# Engineering a minibinder against an arsenate reductase family protein

The target was an arsenate reductase family protein from Campylobacterales.

Target sequence: MFYVKKKIVFYEKPGCLGNKKQKELLKENGLELEVKSILDTKWDKKTLESFFIGLEKHEIVNESAPKIKKGEIDLNSITKEQLIYKMISDPILIKRPLIIAGESNICGFDIEKLNESLNLNISTTKKIGVCEGSNETCN

Starting binder sequence: QSYPFEIILPFASEKFVEELKKRFGDKFLYKFEGNTLYVYIPNKYAHLFDSVVALIEELEEKENQ

Predicted structure:
């Protein structure tokens, strides 16, 4: 007879209500979380690219970030590589959460990838922790 | 250091560790606390999780015979 504990690294924005709900769901499903601040992490190009494999610019960016909302960054006018350099300088631009699960680096709250990476069975029928209907709590 | 998988065997002999080492070498870490064996699988060897579990199940079946 034996027990298994499954652990992930979860990069959040501290105080984000959406990230809080996501962590609660993962803990309810038996995961142990090592929580880190996406804003307090010193990112580099190679590390961010490992989370973004196969993803387009709109799939890796936090569209609620101040520079996006103010029009200071036009995604259509820059390359994915230029966007990543901006994320290193201004991590609020990174789509949240970033998750490390086994050998997988996951961008966004992707339950299907998480289930595959750790052999889990978390329900995918509900969208949890998107910043819909929140005016100011998930920038 | 974080590990994605921790396997806890409440009652395990050192023979469990010997068999794990035979199959997996030094690709896992372990400790005993009393009779309880803790097995840790590092991130870079996470793909071995199912194989480690299968061996543990096999060893437990042999012990019941």
């Amino acid at each position: 007879m034996f027990y298994v504990k499954k652990k992930i690294v979860f990069y959040e924005k501290p105080g984000c209500l959406g990230n809080k709900k996501q962590k609660e769901l993962l803990k309810e499903n038996g995961l142990e979380l090592e929580v880190k601040s996406i804003l307090d992490t010193k990112w580099d190009k190679k590390t961010l690219e490992s989370f973004f494999i196969g993803l387009e610019k709109h799939e890796i960016v936090n569209e609620s970030a101040p520079k996006i909302k103010k029009g200071e960054i036009d995604l259509n006018s820059i390359t994915k590589e230029q966007l990543i350099y901006k994320m290193i300088s201004d991590p609020i631009l990174i789509k949240r959460p970033l998750i490390i699960a086994g050998e997988s680096n996951i961008c966004g709250f992707d339950i299907e990838k998480l289930n595959e990476s750790l052999n889990l069975n978390i329900s995918t029928t509900k969208k949890i922790g998107v910043c819909e209907g929140s005016n100011e709590t998930c920038n | 250091q974080s590990y994605p998988f921790e396997i806890i065997l409440p009652f395990a002999s050192e023979k469990f560790v010997e068999e794990l080492k035979k199959r997996f070498g030094d690709k896992f870490l372990y400790k005993f606390e009393g009779n309880t064996l803790y097995v840790y699988i590092p991130n870079k060897y996470a793909h071995l999780f199912d194989s480690v579990v299968a061996l543990i199940e096999e060893l437990e079946e042999k012990e019941n015979q």

All structures and binding outcomes described here were predicted by a model rather than measured.

## Step 1: Glu6Ala/Ile7Glu

Binder Glu6 and Ile7 lay in the first strand, with no assignable contacts because the starting design could not be placed reliably on the target. The variant scored below the start. Its placement was also uncertain, leaving no contacts to explain the drop.

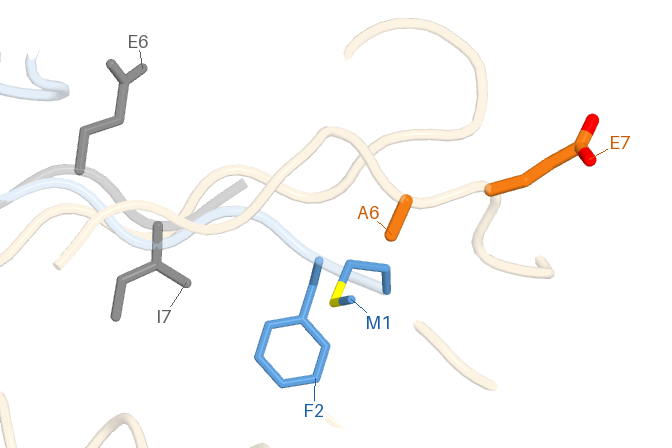
Glu6Ala/Ile7Glu near target Met1 and Phe2, with the old binder laid onto the new pose, old side chains gray, new ones orange and target residues blue. These views use one predicted model apiece and draw its polar contacts as dashes; some don't hold up in repeat predictions, and the text doesn't count them.

## Step 2: Phe5Tyr/Leu9Ile

Binder Phe5 and Leu9, in the same strand, likewise had no defined partners. This variant was predicted to bind far better than the start and became the best design so far. Tyr5 rested against target Lys6 and Leu118, while Ile9 grazed target Met1 and Phe2. Tyrosine's ring and hydroxyl may suit a partly nonpolar, partly charged site, but either change could have been responsible.

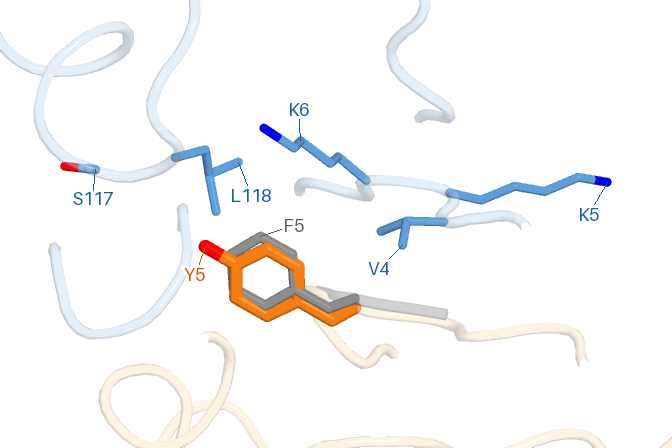
Phe5Tyr beside target Val4, Lys6, Ser117 and Leu118.

## Step 3: Tyr5Phe/Ile8Met

Binder Tyr5 contacted target Lys6 and Leu118, while Ile8 made a backbone hydrogen bond with target Tyr3 and leaned on target Lys5. The pair scored far below the best design so far and was dropped. No reliable placement remained, perhaps because of the missing hydroxyl or because methionine favors strands less than isoleucine does.

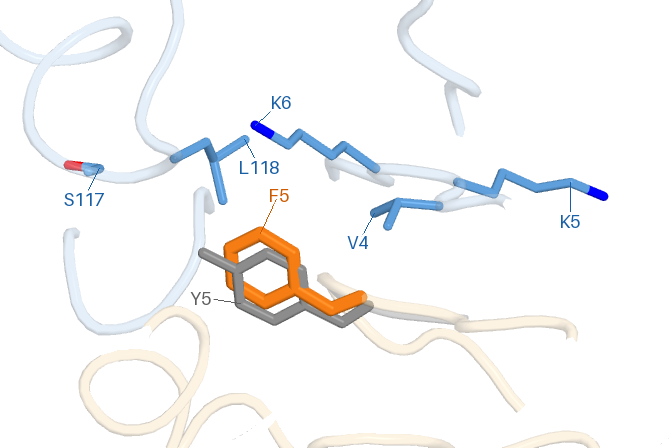
Tyr5Phe beside target Val4, Lys6, Ser117 and Leu118.

## Step 4: Glu6Ala/Tyr45Glu

Binder Glu6 paired its backbone with target Lys5 and lay near the like-charged target Glu32; loop residue Tyr45 brushed target Glu103. Predicted binding was far worse, and the complex became uncertain. Alanine may have weakened the strand, or Glu45 may have repelled target Glu103.

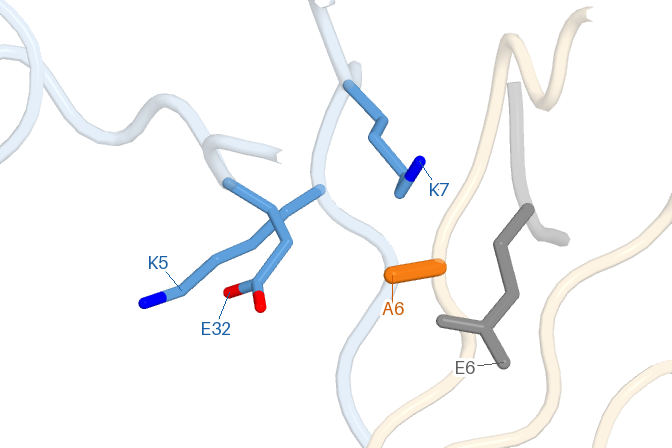
Glu6Ala with target Lys5, Lys7 and Glu32.

## Step 5: Pro4Phe/Glu6Val

Binder Pro4 and Glu6 made backbone hydrogen bonds with target Lys7 and Lys5, respectively, and Pro4 also touched target Gly102. The variant scored far below the step 2 design.

Both bonds survived, Phe4 reached target Leu118, and Val6 lay against target Lys5 and Glu32. However, binder Tyr5 lost target Leu118, and binder Ala46 and His47 lost contacts with target Gly102 and Glu103. The larger ring may have displaced its neighbors.

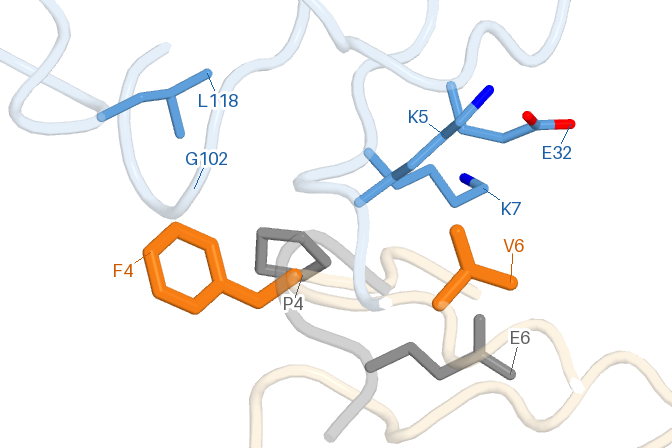
Pro4Phe/Glu6Val among target Lys5, Lys7, Glu32, Gly102 and Leu118.

## Step 6: Glu57Ser/Glu60Asp

In the binder's second helix, Glu57 lay against target Phe2, while Glu60 touched target Met1 and hydrogen-bonded to its backbone. The result was predicted to bind far worse. It had no dependable pose, possibly because the shorter side chains could not reach the target's N-terminus.

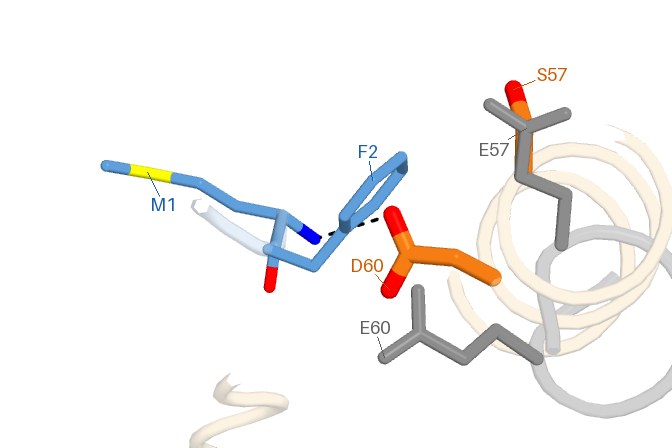
Glu57Ser/Glu60Asp opposite target Met1 and Phe2.

## Step 7: Ser2Gln/Tyr5Phe

Binder loop residue Ser2 hydrogen-bonded to target Glu34, and Tyr5 met target Lys6 and Leu118. This combination scored far below the best design so far.

Both replacements kept those contacts, and binder Phe49 and Asp50 gained others, but binder Ala46 and His47 lost contacts with target Gly102 and Glu103. A second loss involving Tyr5Phe suggested that the hydroxyl mattered, although it was never changed alone.

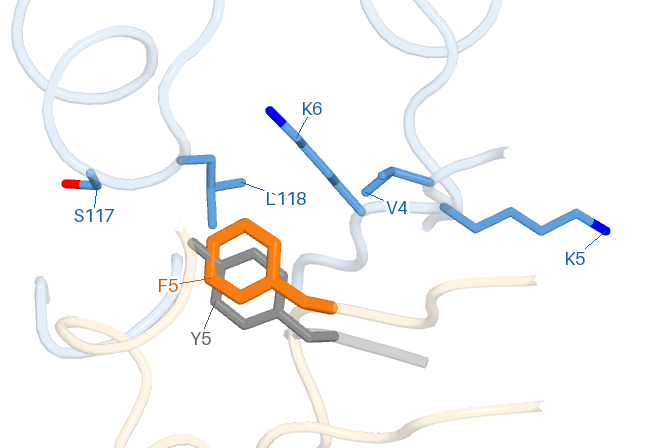
Tyr5Phe with target Val4, Lys5, Lys6, Ser117 and Leu118.

## Step 8: Glu6Gln/Phe49Leu

Binder Glu6 sat beside target Lys5 and Glu32, and Phe49, in the second helix, covered target Val4. Modelled binding became far worse, with no trustworthy placement. Any relief of charge repulsion may have been outweighed by losing the aromatic cover over that valine.

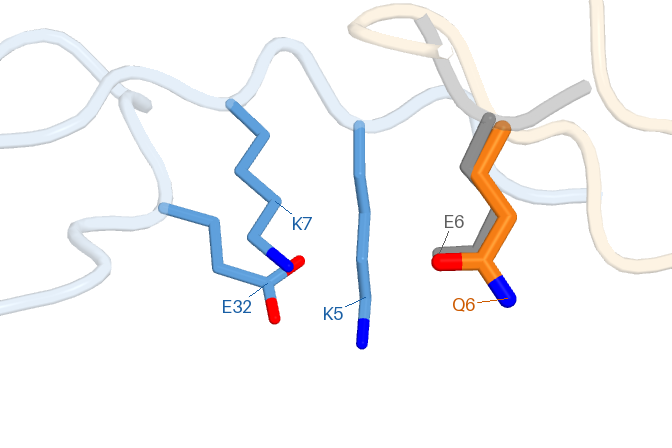
Glu6Gln near target Lys5, Lys7 and Glu32.

## Step 9: Glu57Arg/Glu60Lys

Binder Glu57 and Glu60 contacted target Phe2 and Met1, respectively. With both charges reversed, the variant scored far below the step 2 design and lacked a settled pose. Positive side chains probably suited the target's lysine-rich N-terminal stretch poorly.

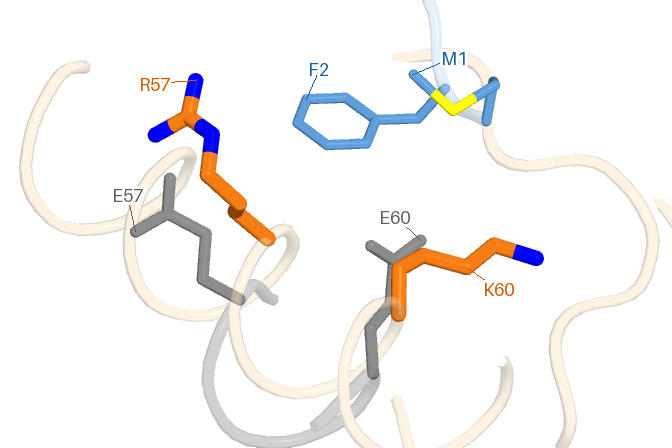
Glu57Arg/Glu60Lys opposite target Met1 and Phe2.

## Step 10: Tyr45Trp/Val53Gly

Binder Tyr45 skimmed target Glu103, and Val53, in the second helix, pressed against target Phe2. The variant was predicted to bind far worse, and its position was unresolved. Glycine removes a nonpolar side chain and tends to destabilize helices, a plausible cause, though the bulky tryptophan could have contributed.

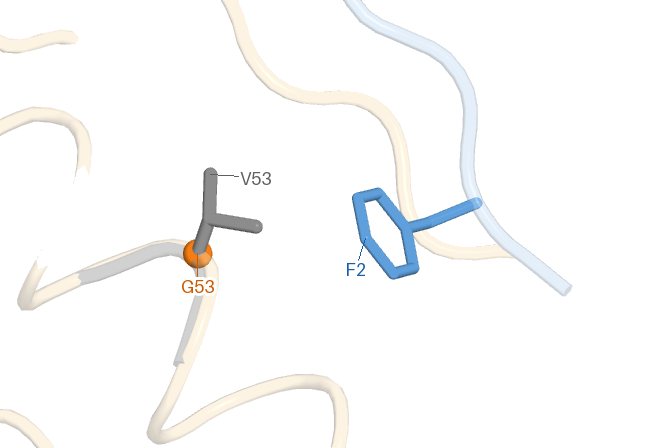
Val53Gly near target Phe2, with the variant laid onto the earlier design's pose.

## Step 11: Asn43Ser/His47Phe

Binder loop residue Asn43 lightly touched target Ile100, Gly102 and Glu103. His47, in the second helix, hydrogen-bonded to that glutamate through both backbone and side chain. The pair scored far below the best design so far.

Ser43 still grazed target Gly102 and Glu103. Phe47 kept the packing and backbone bond, but its ring could not supply the side-chain bond, which may explain the loss.

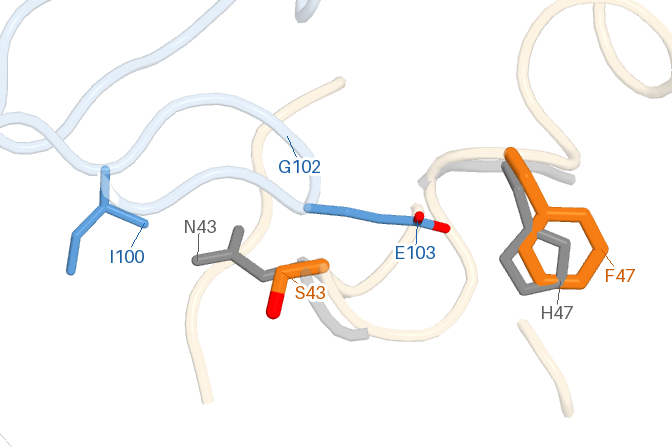
Asn43Ser/His47Phe beside target Ile100, Gly102 and Glu103.

## Step 12: Pro10Leu/Gly34Asp

Binder Pro10, ending the first strand, rested on target Tyr3; loop residue Gly34 had no consistent partner. Predicted to bind better than the step 2 design, this variant became the best design so far.

Leu10 kept that contact and added a backbone hydrogen bond with target Met1, while binder Ala46 gained one to target Glu103. Asp34 made no steady contact. Leucine has the backbone NH that proline lacks, so it probably helped by extending the strand pairing.

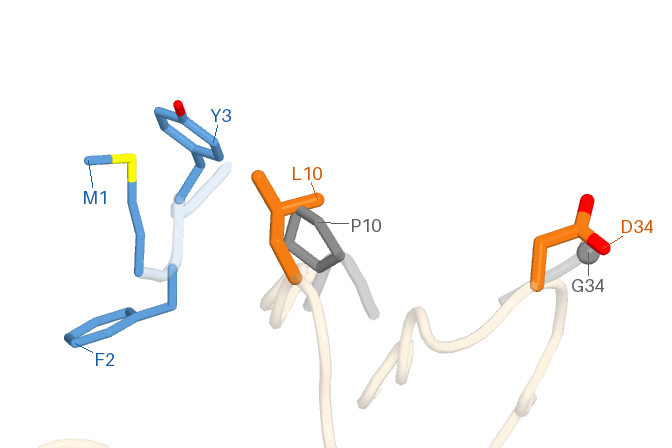
Pro10Leu/Gly34Asp, shown with target Met1, Phe2 and Tyr3.

## Step 13: Ile8Val/Glu57Arg

Binder Ile8 paired with target Tyr3 and touched target Lys5, while Glu57 met target Phe2. The variant scored far below the step 12 design and could not be placed reliably. Arg57 had also featured in step 9, making the charge reversal a reasonable suspect.

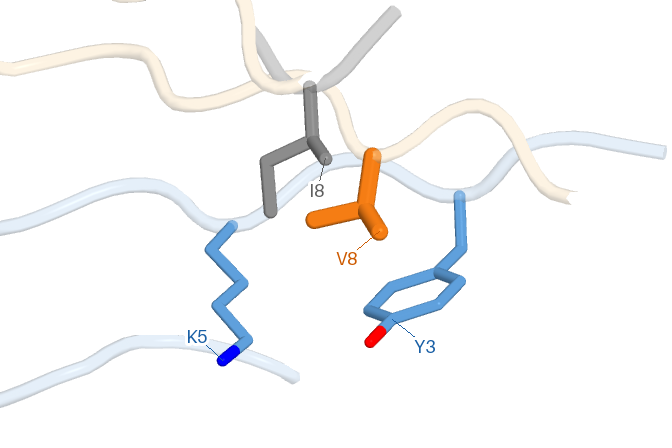
Ile8Val near target Tyr3 and Lys5.

## Step 14: Tyr3Phe/Glu57Gln

Binder Tyr3, just before the first strand, brushed target Lys7, and Glu57 contacted target Phe2. Predicted binding was far worse. Both contacts persisted, although binder Ala46 lost its bond to target Glu103. The local contacts did not explain so large a drop; the missing charge or hydroxyl may have mattered.

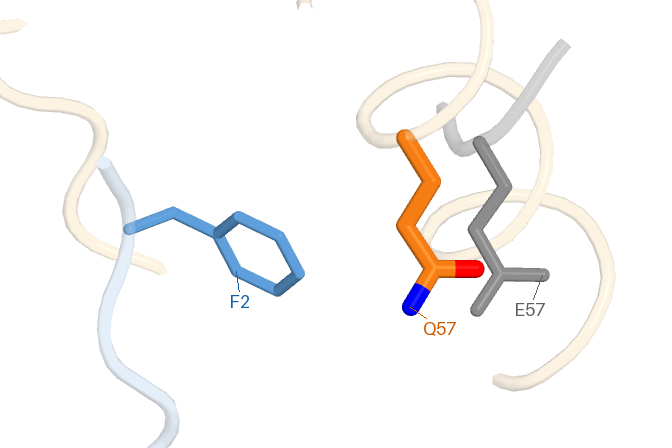
Glu57Gln beside target Phe2.

## Step 15: Pro4Ala/Ile8Val

Binder Pro4 and Ile8 paired with the backbones of target Lys7 and Tyr3 and touched target Gly102 and Lys5, respectively. The variant scored above the step 12 design and was carried forward.

Both backbone bonds remained. Ala4 gave up target Gly102, and Val8 shifted onto target Tyr3, replacing binder Leu10 there. Binder Glu6 gained a salt bridge with target Lys5, and binder Tyr3 settled against target Lys7. Smaller side chains may have let the strands fit more closely. Valine's acceptance here also pointed to Arg57 as the likelier problem in step 13.

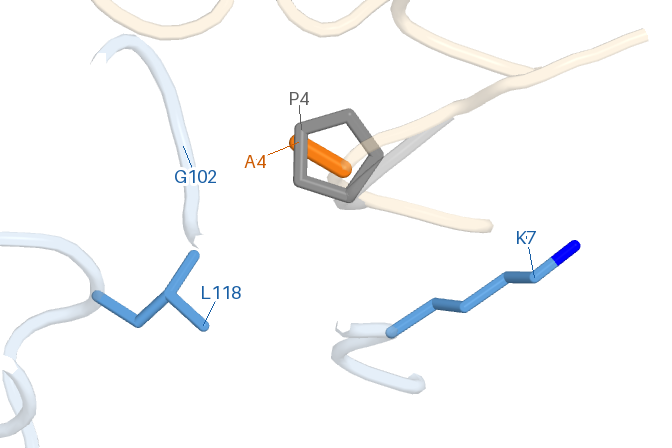
Pro4Ala with target Lys7, Gly102 and Leu118.

## Step 16: Asn43Lys/Lys44Arg

In the binder loop before the second helix, Asn43 now hydrogen-bonded to the backbone of target Gly102, and Lys44 grazed target Glu103. The pair was predicted to bind far worse than the step 15 design, and no clear pose emerged. Lysine probably could not reproduce the short amide's hydrogen bond.

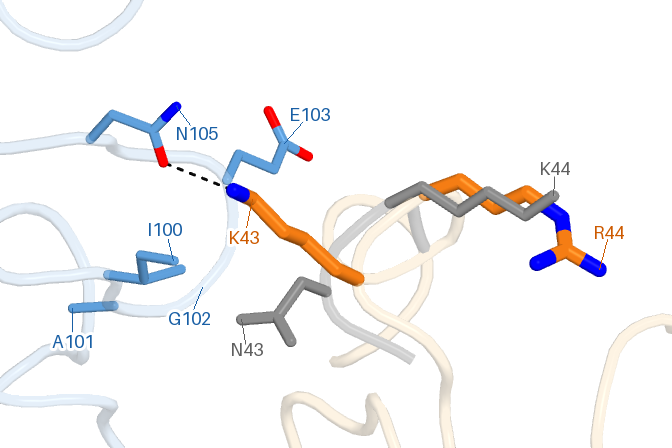
Asn43Lys/Lys44Arg near target Ile100, Gly102, Glu103 and Asn105.

## Step 17: Phe11Gly/Lys44Pro

Binder loop residue Phe11 had no lasting target contact, and Lys44 only skimmed target Glu103. The variant scored about level with the best design so far and was not adopted. Gly11 and Pro44 behaved like their predecessors, suggesting that neither position contributed much to the interface.

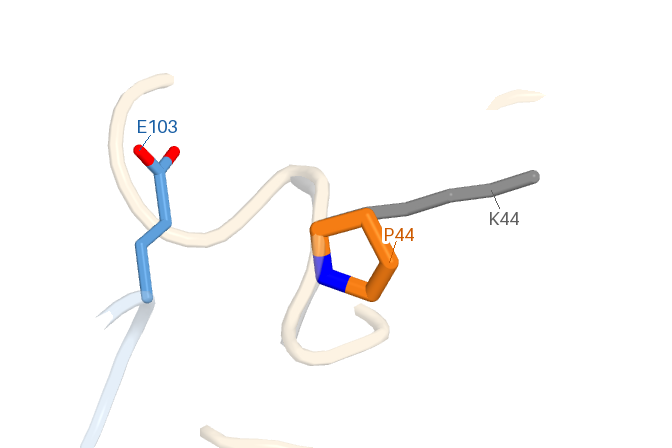
Lys44Pro beside target Glu103.

## The final design

The best design overall came from step 15 and carried Pro4Ala/Phe5Tyr/Ile8Val/Leu9Ile/Pro10Leu/Gly34Asp. It was predicted to bind far better than the start, with a confidently modelled interface.

Final binder sequence: QSYAYEIVILFASEKFVEELKKRFGDKFLYKFEDNTLYVYIPNKYAHLFDSVVALIEELEEKENQ

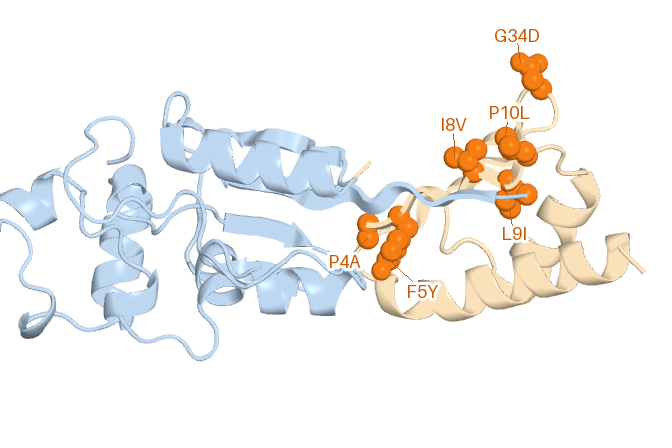
The final complex, with the target pale blue, the binder pale orange and side chains that differ from the start as orange spheres.

## What this target wants from a binder

The predictions favored a binder strand paired with the target's N-terminal stretch, with positions 4, 6, 8 and 10 making backbone hydrogen bonds to target Lys7, Lys5, Tyr3 and Met1. The preferred strand had small Ala4, aromatic Tyr5, acidic Glu6, compact Val8 and leucine rather than proline at position 10.

They also favored nonpolar cover for target Phe2 and Val4, supplied by binder Ile7, Ile9, Phe49, Val53 and Ile56. Long acidic side chains at binder positions 57 and 60 met the target's N-terminus, while polar Asn43 and His47, together with Ala46, held target Gly102 and Glu103.

Because changes came in pairs, individual preferences remain inferences. The predictions argued against bulk at binder position 4, removing the Tyr5 hydroxyl, replacing Glu6, trimming Phe49 or Val53, losing the hydrogen bonds at 43 and 47, and shortening the glutamates at 57 and 60 or taking away their negative charge.